# Nanobody design against a Coleophoma stress-response A/B barrel protein

The target is a stress-response A/B barrel domain-containing protein from Coleophoma, and the sequence shown may be just one domain of it. The binder is a 112-residue nanobody, numbered sequentially rather than by an antibody scheme.

Target: MADGKVIRVTMFKIPSKADQETILANYLTLSKTQLKDGKPYILSLEAGVAEDDPRSQGFTIVAKSVFKNMDDMKYYDTECAAHEKLKVGNKALGVEGLMTVFYSPSVVAGSA

Starting nanobody: EVQLVESGGGLVQAGGSLRLSCVASGITSSDLPMAWYRQPPGNERDWVATIIDKFIKYADSVKGRFTVSRDNAKNTLYLQMNSLEPEDTATYYCWDILNDIWGQGTLVTVSS

Predicted starting complex, target first:
């Protein structure tokens, strides 16, 4: 179990391929500019286009971020200037829905 | 090639004010994510402020005394420093966060 770590997943319903490319570029900018007290603080950030699958329910973009603790996740949620820029940019896109969850892992397994 | 040049440093009495400028030259985009840092004599570089679009964050030690602004038409970032204290004595640097480019610095000395 990764002690204190918080994982955040946001999924977007964005049907336009052009808008999908735009939000991914915006996540790349976020990855380079995310700062807390002048320092990078997000342990891992990944975003991509969902593969075709009927179970996806129209979600087309997924972003996953990992934080050292809940305080950093809440900082990302409400204080991070880079994240605010992303949220403003998202308002210009054809986002038909989103879902955000965050959690502390209870089960951790892997071969590495 | 992008270059950053800070100016406006000098000697000022405690309680006084200075305005620093950071001029970007070369091919640059407007609204670049930027930051101010400072390095007190004999110490490590400290974060002062970050600006991303209109979102500005300040270090607690300068909040309420320092103000960041910019003029995109002139590719210039400003740091207005009010109510200066001897502890503000440092070389001040601007940083282009996306391109990882630093200026040469401008020295601010605050006398008691």
């Amino acid at each position: 179990m990764a002690d204190g770590k918080v994982i955040r997943v946001t999924m977007f319903k964005i049907p336009s391929k052009a808008d999908q490319e735009t939000i991914l570029a915006n996540y790349l900018t976020l990855s380079k500019t995310q700062l807390k007290d002048g320092k990078p603080y997000i342990l891992s950030l990944e975003a991509g286009v969902a593969e075709d699958d009927p179970r996806s329910q129209g979600f087309t973009i997924v972003a996953k971020s990992v934080f050292k603790n809940m305080d950093d996740m809440k900082y990302y949620d409400t204080e991070c200037a880079a994240h605010e820029k992303l949220k403003v940019g998202n308002k210009a896109l054809g986002v038909e829905g989103l879902m955000t969850v965050f959690y502390s892992p209870s089960v951790v397994a892997g071969s590495a | 090639e992008v270059q950053l040049v800070e100016s406006g440093g000098g000697l000022v009495q405690a309680g006084g004010s200075l305005r620093l400028s950071c001029v970007a030259s070369g091919i640059t985009s407007s609204d670049l994510p930027m930051a101010w840092y400072r390095q007190p004599p004999g110490n490590e570089r400290d974060w002062v402020a970050t600006i991303i679009d209109k979102f500005i964050k300040y270090a607690d030690s300068v909040k309420g005394r320092f103000t960041v602004s910019r003029d995109n038409a002139k590719n210039t970032l400003y740091l207005q420093m009010n109510s200066l204290e001897p502890e503000d004595t440092a070389t001040y640097y601007c940083w282009d966060i996306l391109n990882d480019i630093w200026g040469q610095g401008t020295l601010v000395t605050v006398s008691s």

The target's site comprises helical residues T29, K32, T33, E79, A81, A82, E84, K85 and V88, and loop residues L35, D37, G38 and C80. The binder's CDR2 faces the stretch from E79 to V88, its CDR1 and CDR3 meet the area around T33, and its framework lies against D37 and G38.

All structures and binding effects here come from computation, not experiment. Each trial modifies the reference, the best design so far, and is compared with it. Substitutions are always in the binder.

## 1. Positions 97 and 98

Changing I to H at position 97 and L to Q at 98 is predicted to be severely damaging. In the reference, the binder's I97 rests against target T33 and L35, and its L98 against K32 and T33. The variant cannot be placed reliably on the target, perhaps because polar replacements weaken this hydrophobic CDR3 patch.

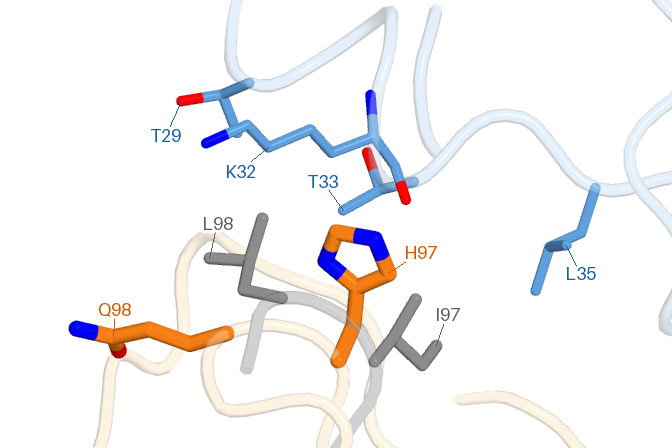
Substitutions at 97 and 98, overlaid on the reference pose near target K32, T33 and L35, with old side chains gray, new ones orange and target residues blue. Throughout, dashed lines are the polar contacts of just the one model drawn; the description keeps to bonds found in a majority of the models.

## 2. Positions 50, 55, 95 and 98

With T to M at position 50, F to E at 55, W to L at 95 and L to S at 98, predicted binding is greatly reduced. No dependable complex emerges. The binder's T50 and W95 only graze target L35, whereas its F55 covers A81, E84 and V88. Glutamate there would replace a nonpolar ring with a negative charge near target E84, one plausible cause among several.

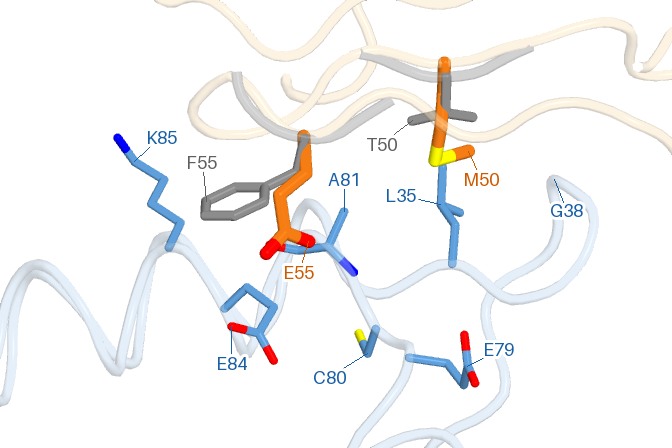
Substitutions at 50 and 55, overlaid on the reference pose near target L35, A81 and E84.

## 3. Positions 33, 52, 53 and 98

The combination of P to R at position 33, I to L at 52, D to E at 53 and L to F at 98 is predicted to be very harmful. The binder's R33 still meets target T33, but L52 trades K85 for T33, and F98 trades T33 for T29. Binder E53 touches target K85 without the salt bridge that D53 makes, suggesting that side-chain length matters as well as charge.

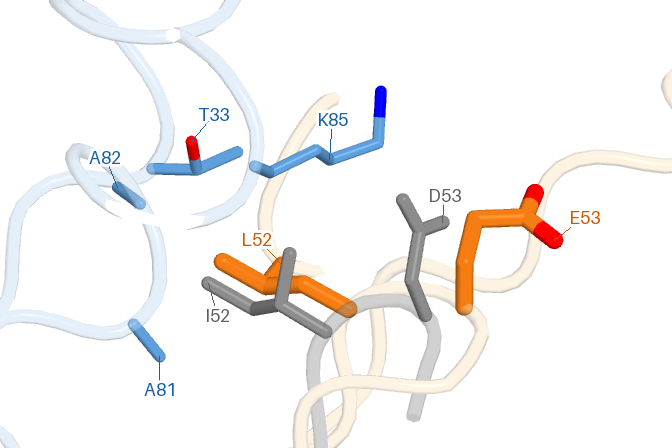
Substitutions at 52 and 53 with target T33, A81, A82 and K85.

## 4. Positions 57 and 98

Changing K to R at position 57 and L to I at 98 is predicted to be advantageous. The binder's R57 keeps the hydrogen bond to the backbone of target E79, loses the salt bridge with that residue, and settles against A81. Binder I98 retains target T33 but loses K32. Arginine's broad, flat end may suit the small alanine surface, though neither substitution is tested alone. Both enter the reference.

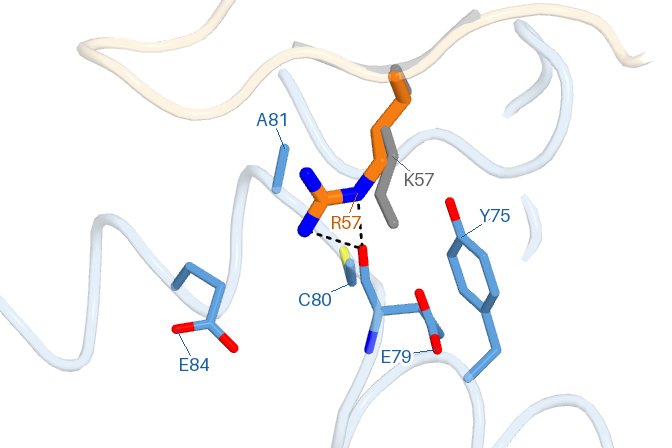
K to R at position 57 with target E79, A81 and E84.

## 5. Positions 53, 55, 57 and 97

Predicted binding falls sharply with D to S at position 53, F to Y at 55, R to F at 57 and I to F at 97. The binding geometry becomes uncertain. Serine cannot form a salt bridge with target K85, and phenylalanine at 57 has no side-chain donor for the backbone of E79. Those losses could mask any effect of the bulkier residues at 55 and 97.

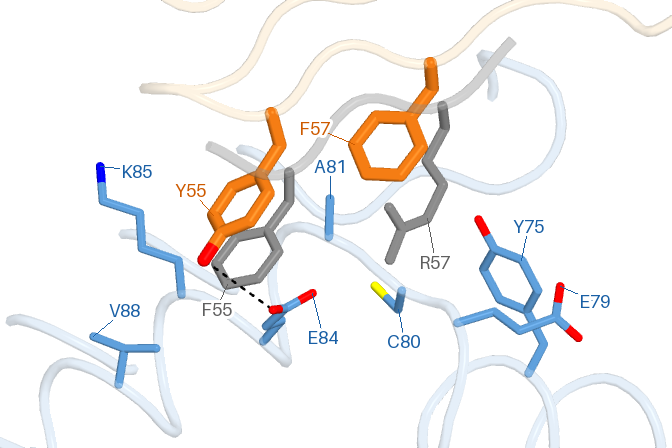
Substitutions at 55 and 57 with target E79, A81, E84 and V88.

## 6. Positions 53, 55, 97 and 98

Together, D to H at position 53, F to N at 55, I to E at 97 and I to S at 98 are predicted to be highly damaging. No trustworthy arrangement is found. Target K85 loses its acidic partner while the nonpolar side chains facing V88, L35 and T33 turn polar, which probably undermines both the CDR2 and CDR3 patches.

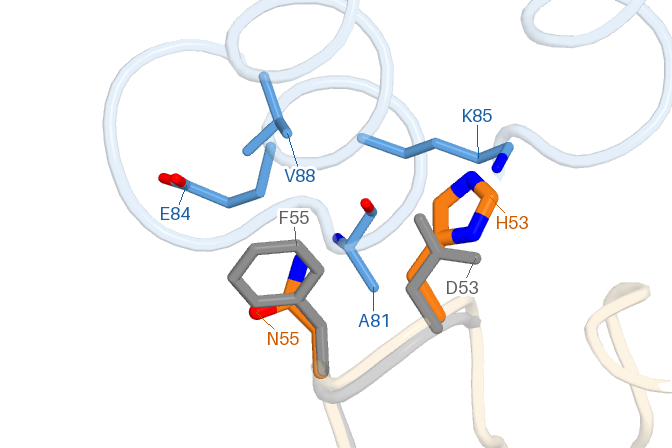
Substitutions at 53 and 55, overlaid on the reference pose near target E84, K85 and V88.

## 7. Positions 53 and 57

Changing D to A at position 53 and R to I at 57 reduces predicted binding drastically. The variant has no well-defined position on the target. Neither new side chain can reproduce the reference's polar links to target K85 and E79, and added hydrophobicity apparently does not compensate.

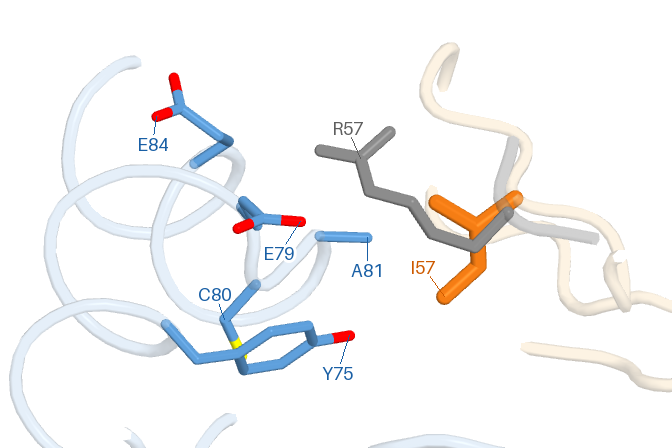
R to I at position 57 with target E79, A81 and E84.

## 8. Positions 30, 32, 54 and 99

With S to K at position 30, L to P at 32, K to R at 54 and N to L at 99, predicted binding is improved. None of the old residues contacts the target consistently, and of the new ones only R54 brushes it, at V88. The contacts do not explain the gain, although proline might stiffen CDR1. All four substitutions join the reference.

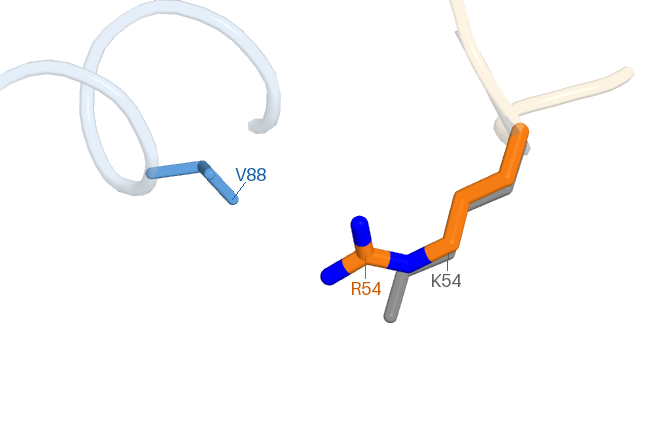
K to R at position 54 with target V88.

## 9. Positions 55, 57, 97 and 98

The set of F to L at position 55, R to P at 57, and I to L at both 97 and 98 is predicted to be harmful. The binder's L55 keeps target A81 and E84 but no longer reaches K85 or V88. Binder P57 loses the hydrogen bond to target E79 and scarcely meets A81. The CDR3 leucines add contact with target L35 and T29, seemingly too little to offset the CDR2 losses.

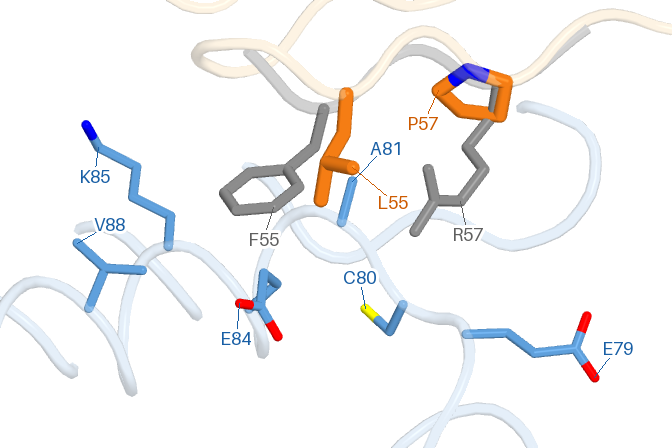
Substitutions at 55 and 57 with target E79, A81, K85 and V88.

## 10. Positions 52 and 53

Changing I to Y at position 52 and D to Q at 53 is predicted to be seriously damaging. The modelled complex is unreliable. The binder's I52 normally nestles against target A81, A82 and K85, where tyrosine may be too bulky. Glutamine also removes the charge that pairs with K85.

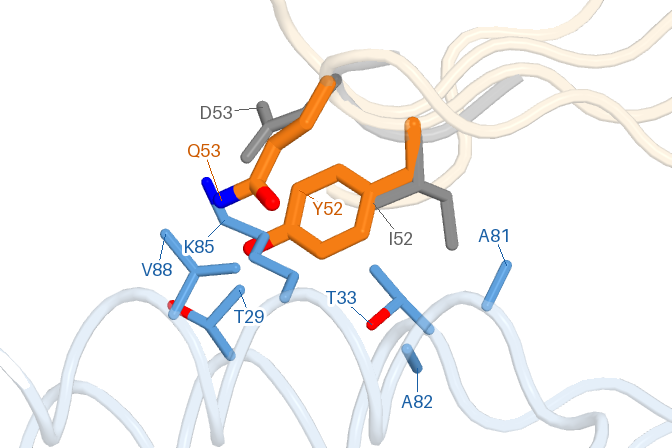
Substitutions at 52 and 53, overlaid on the reference pose near target A81, A82 and K85.

## 11. Positions 52, 54, 57 and 98

Predicted binding is much reduced by I to L at position 52, R to T at 54, R to D at 57 and I to L at 98. No convincing fit remains. The leucines are conservative, and the binder's R54 has only a marginal contact to lose. Aspartate at 57 is the likelier problem, since it replaces a hydrogen-bond donor with a negative charge beside target E79.

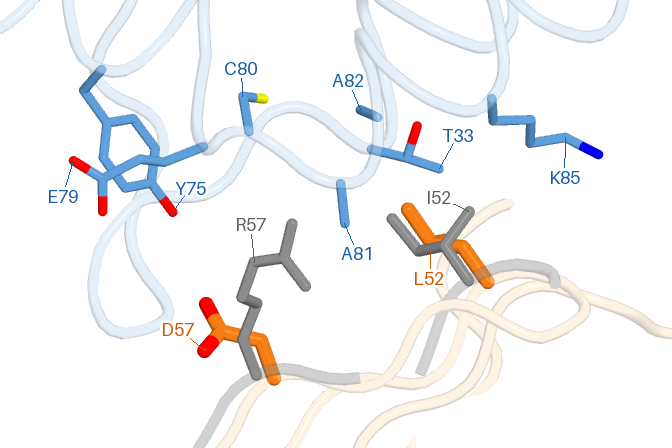
Substitutions at 52 and 57 with target E79, A81, A82 and K85.

## 12. Positions 53 and 55

The pairing of D to L at position 53 and F to P at 55 is predicted to be extremely harmful. The binder's placement is unresolved. Both old residues engage target K85, one through charge and the other through packing. Leucine cannot supply the charge, while proline offers less surface and may distort CDR2.

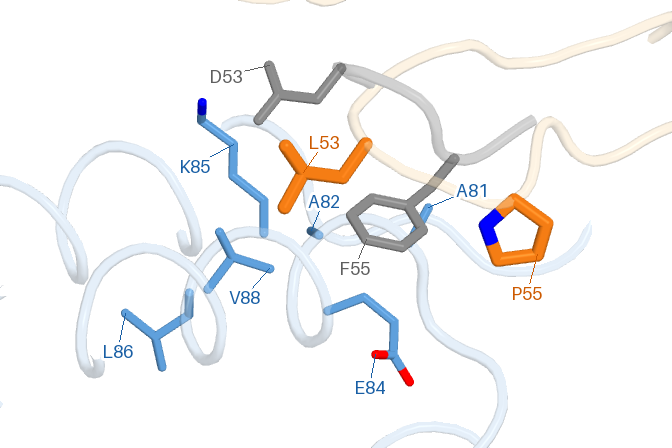
Substitutions at 53 and 55, overlaid on the reference pose near target E84, K85 and V88.

## 13. Positions 53 and 57

With D to G at position 53 and R to Y at 57, predicted binding drops steeply. The variant finds no credible binding mode. Glycine leaves target K85 without its salt bridge, and tyrosine, though a hydrogen-bond donor, may not reach the backbone of target E79 as arginine does.

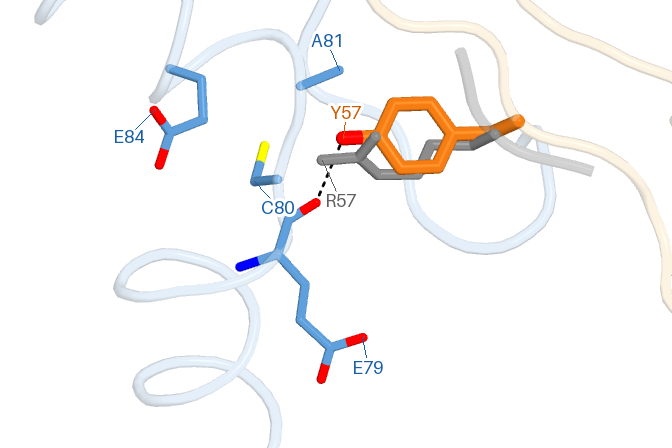
R to Y at position 57 with target E79, A81 and E84.

## 14. Positions 28, 29, 31 and 98

Changing T to V at position 28, S to P at 29, D to N at 31 and I to V at 98 is predicted to be damaging. The CDR1 positions make no lasting target contact before or after. The binder's I98 lies against target K32 and T33, whereas the shorter V98 only skims these and T29. Looser packing may explain the decline, but an indirect CDR1 effect is also possible.

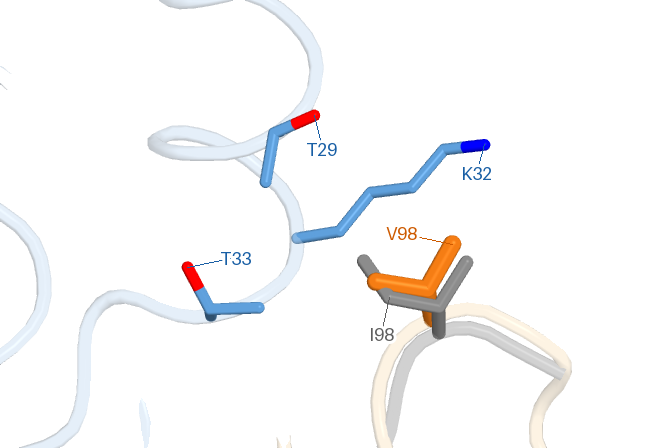
I to V at position 98 with target T29, K32 and T33.

## 15. Positions 52, 56, 57 and 98

A large reduction in predicted binding follows I to L at position 52, I to T at 56, R to D at 57 and I to L at 98. The complex is poorly determined. The binder's I56 has no regular target contact, and the other substitutions repeat those in trial 11. This points toward the shared set, with repulsion between binder D57 and target E79 again a suspect.

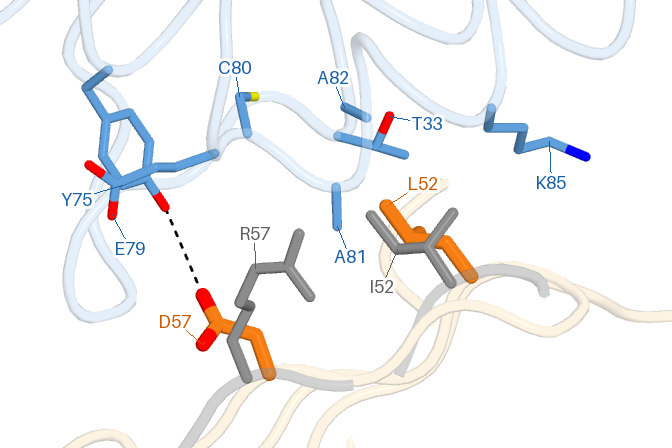
Substitutions at 52 and 57 with target E79, A81, A82 and K85.

## 16. Positions 53, 54, 57 and 98

Combining D to E at position 53, R to Y at 54, R to K at 57 and I to T at 98 is predicted to be strongly harmful. Contacts cannot be assigned with confidence. Lysine at 57 does engage target E79 in the starting design, but glutamate at 53 misses the K85 salt bridge in trial 3. That weakness may recur here, alongside a smaller, more polar residue facing target K32 and T33.

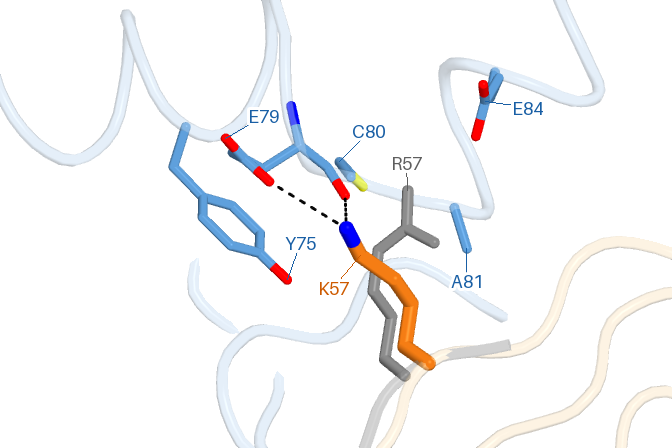
R to K at position 57 with target E79, A81 and E84.

## 17. Positions 50 and 55

Changing T to V at position 50 and F to I at 55 is predicted to be very damaging. The binder's V50 grazes target L35 just as threonine does, but I55 gives up K85 and V88, keeping A81 and E84. Elsewhere, binder Y37 gains packing against target G38, while R57 loses it against A81. As in trial 9, an aliphatic side chain seems unable to span the helix as phenylalanine does.

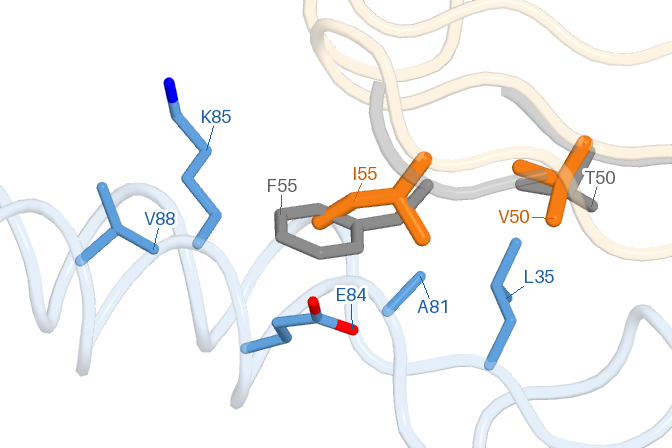
Substitutions at 50 and 55 with target L35, A81, K85 and V88.

## 18. Positions 52 and 57

With I to K at position 52 and R to M at 57, predicted binding is heavily reduced. No clear docking arrangement survives. Lysine would bring a positive charge to a nonpolar contact beside target K85, and methionine's side chain cannot donate the hydrogen bond to target E79.

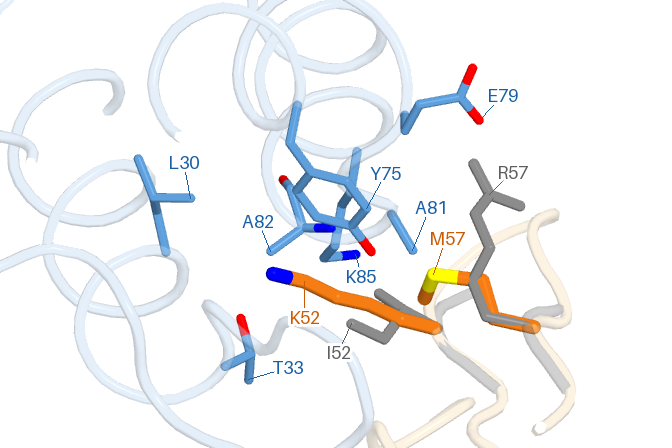
Substitutions at 52 and 57, overlaid on the reference pose near target E79, A82 and K85.

## The resulting design

The best design is the trial 8 variant, which also carries the substitutions from trial 4. Its predicted binding is greatly improved over the start, with moderate confidence in the modelled interface.

Final nanobody: EVQLVESGGGLVQAGGSLRLSCVASGITSKDPPMAWYRQPPGNERDWVATIIDRFIRYADSVKGRFTVSRDNAKNTLYLQMNSLEPEDTATYYCWDIILDIWGQGTLVTVSS

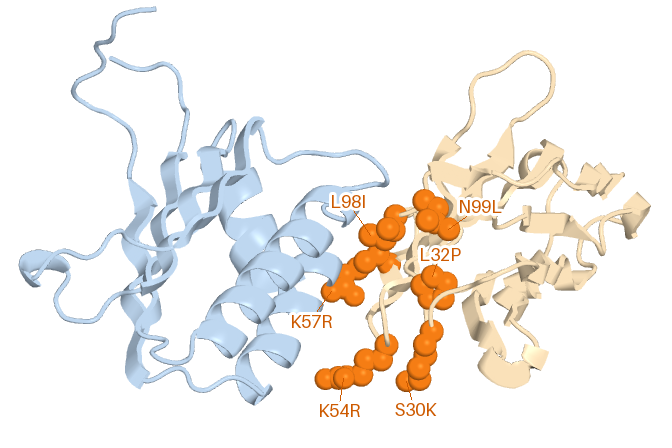
The final complex, with the target pale blue, the binder pale orange and side chains that differ from the start as orange spheres.

## What this target wants

Because substitutions always come in groups, individual preferences are inferences. In the binder's CDR2, the predictions favor isoleucine at 52 against target A81, A82 and K85, aspartate at 53 for the K85 salt bridge, and phenylalanine at 55 spanning A81 to V88. At 57 they favor a long, positive hydrogen-bond donor, with arginine reaching both the backbone of target E79 and A81.

In CDR3, they favor hydrophobic residues at 97 and 98, with isoleucines meeting target T33 in the best design. The binder's P33 also rests against T33. Its framework Y37 hydrogen-bonds to the backbone of target G38 and its W47 covers D37 and G38, though neither is varied.

The predictions argue against replacing binder D53 or F55, even conservatively, and against bulk or charge at 52, an acid at 57, or polar residues at 97 and 98. Positions at the edge of the interface or outside it can affect predicted binding in ways the contacts do not reveal.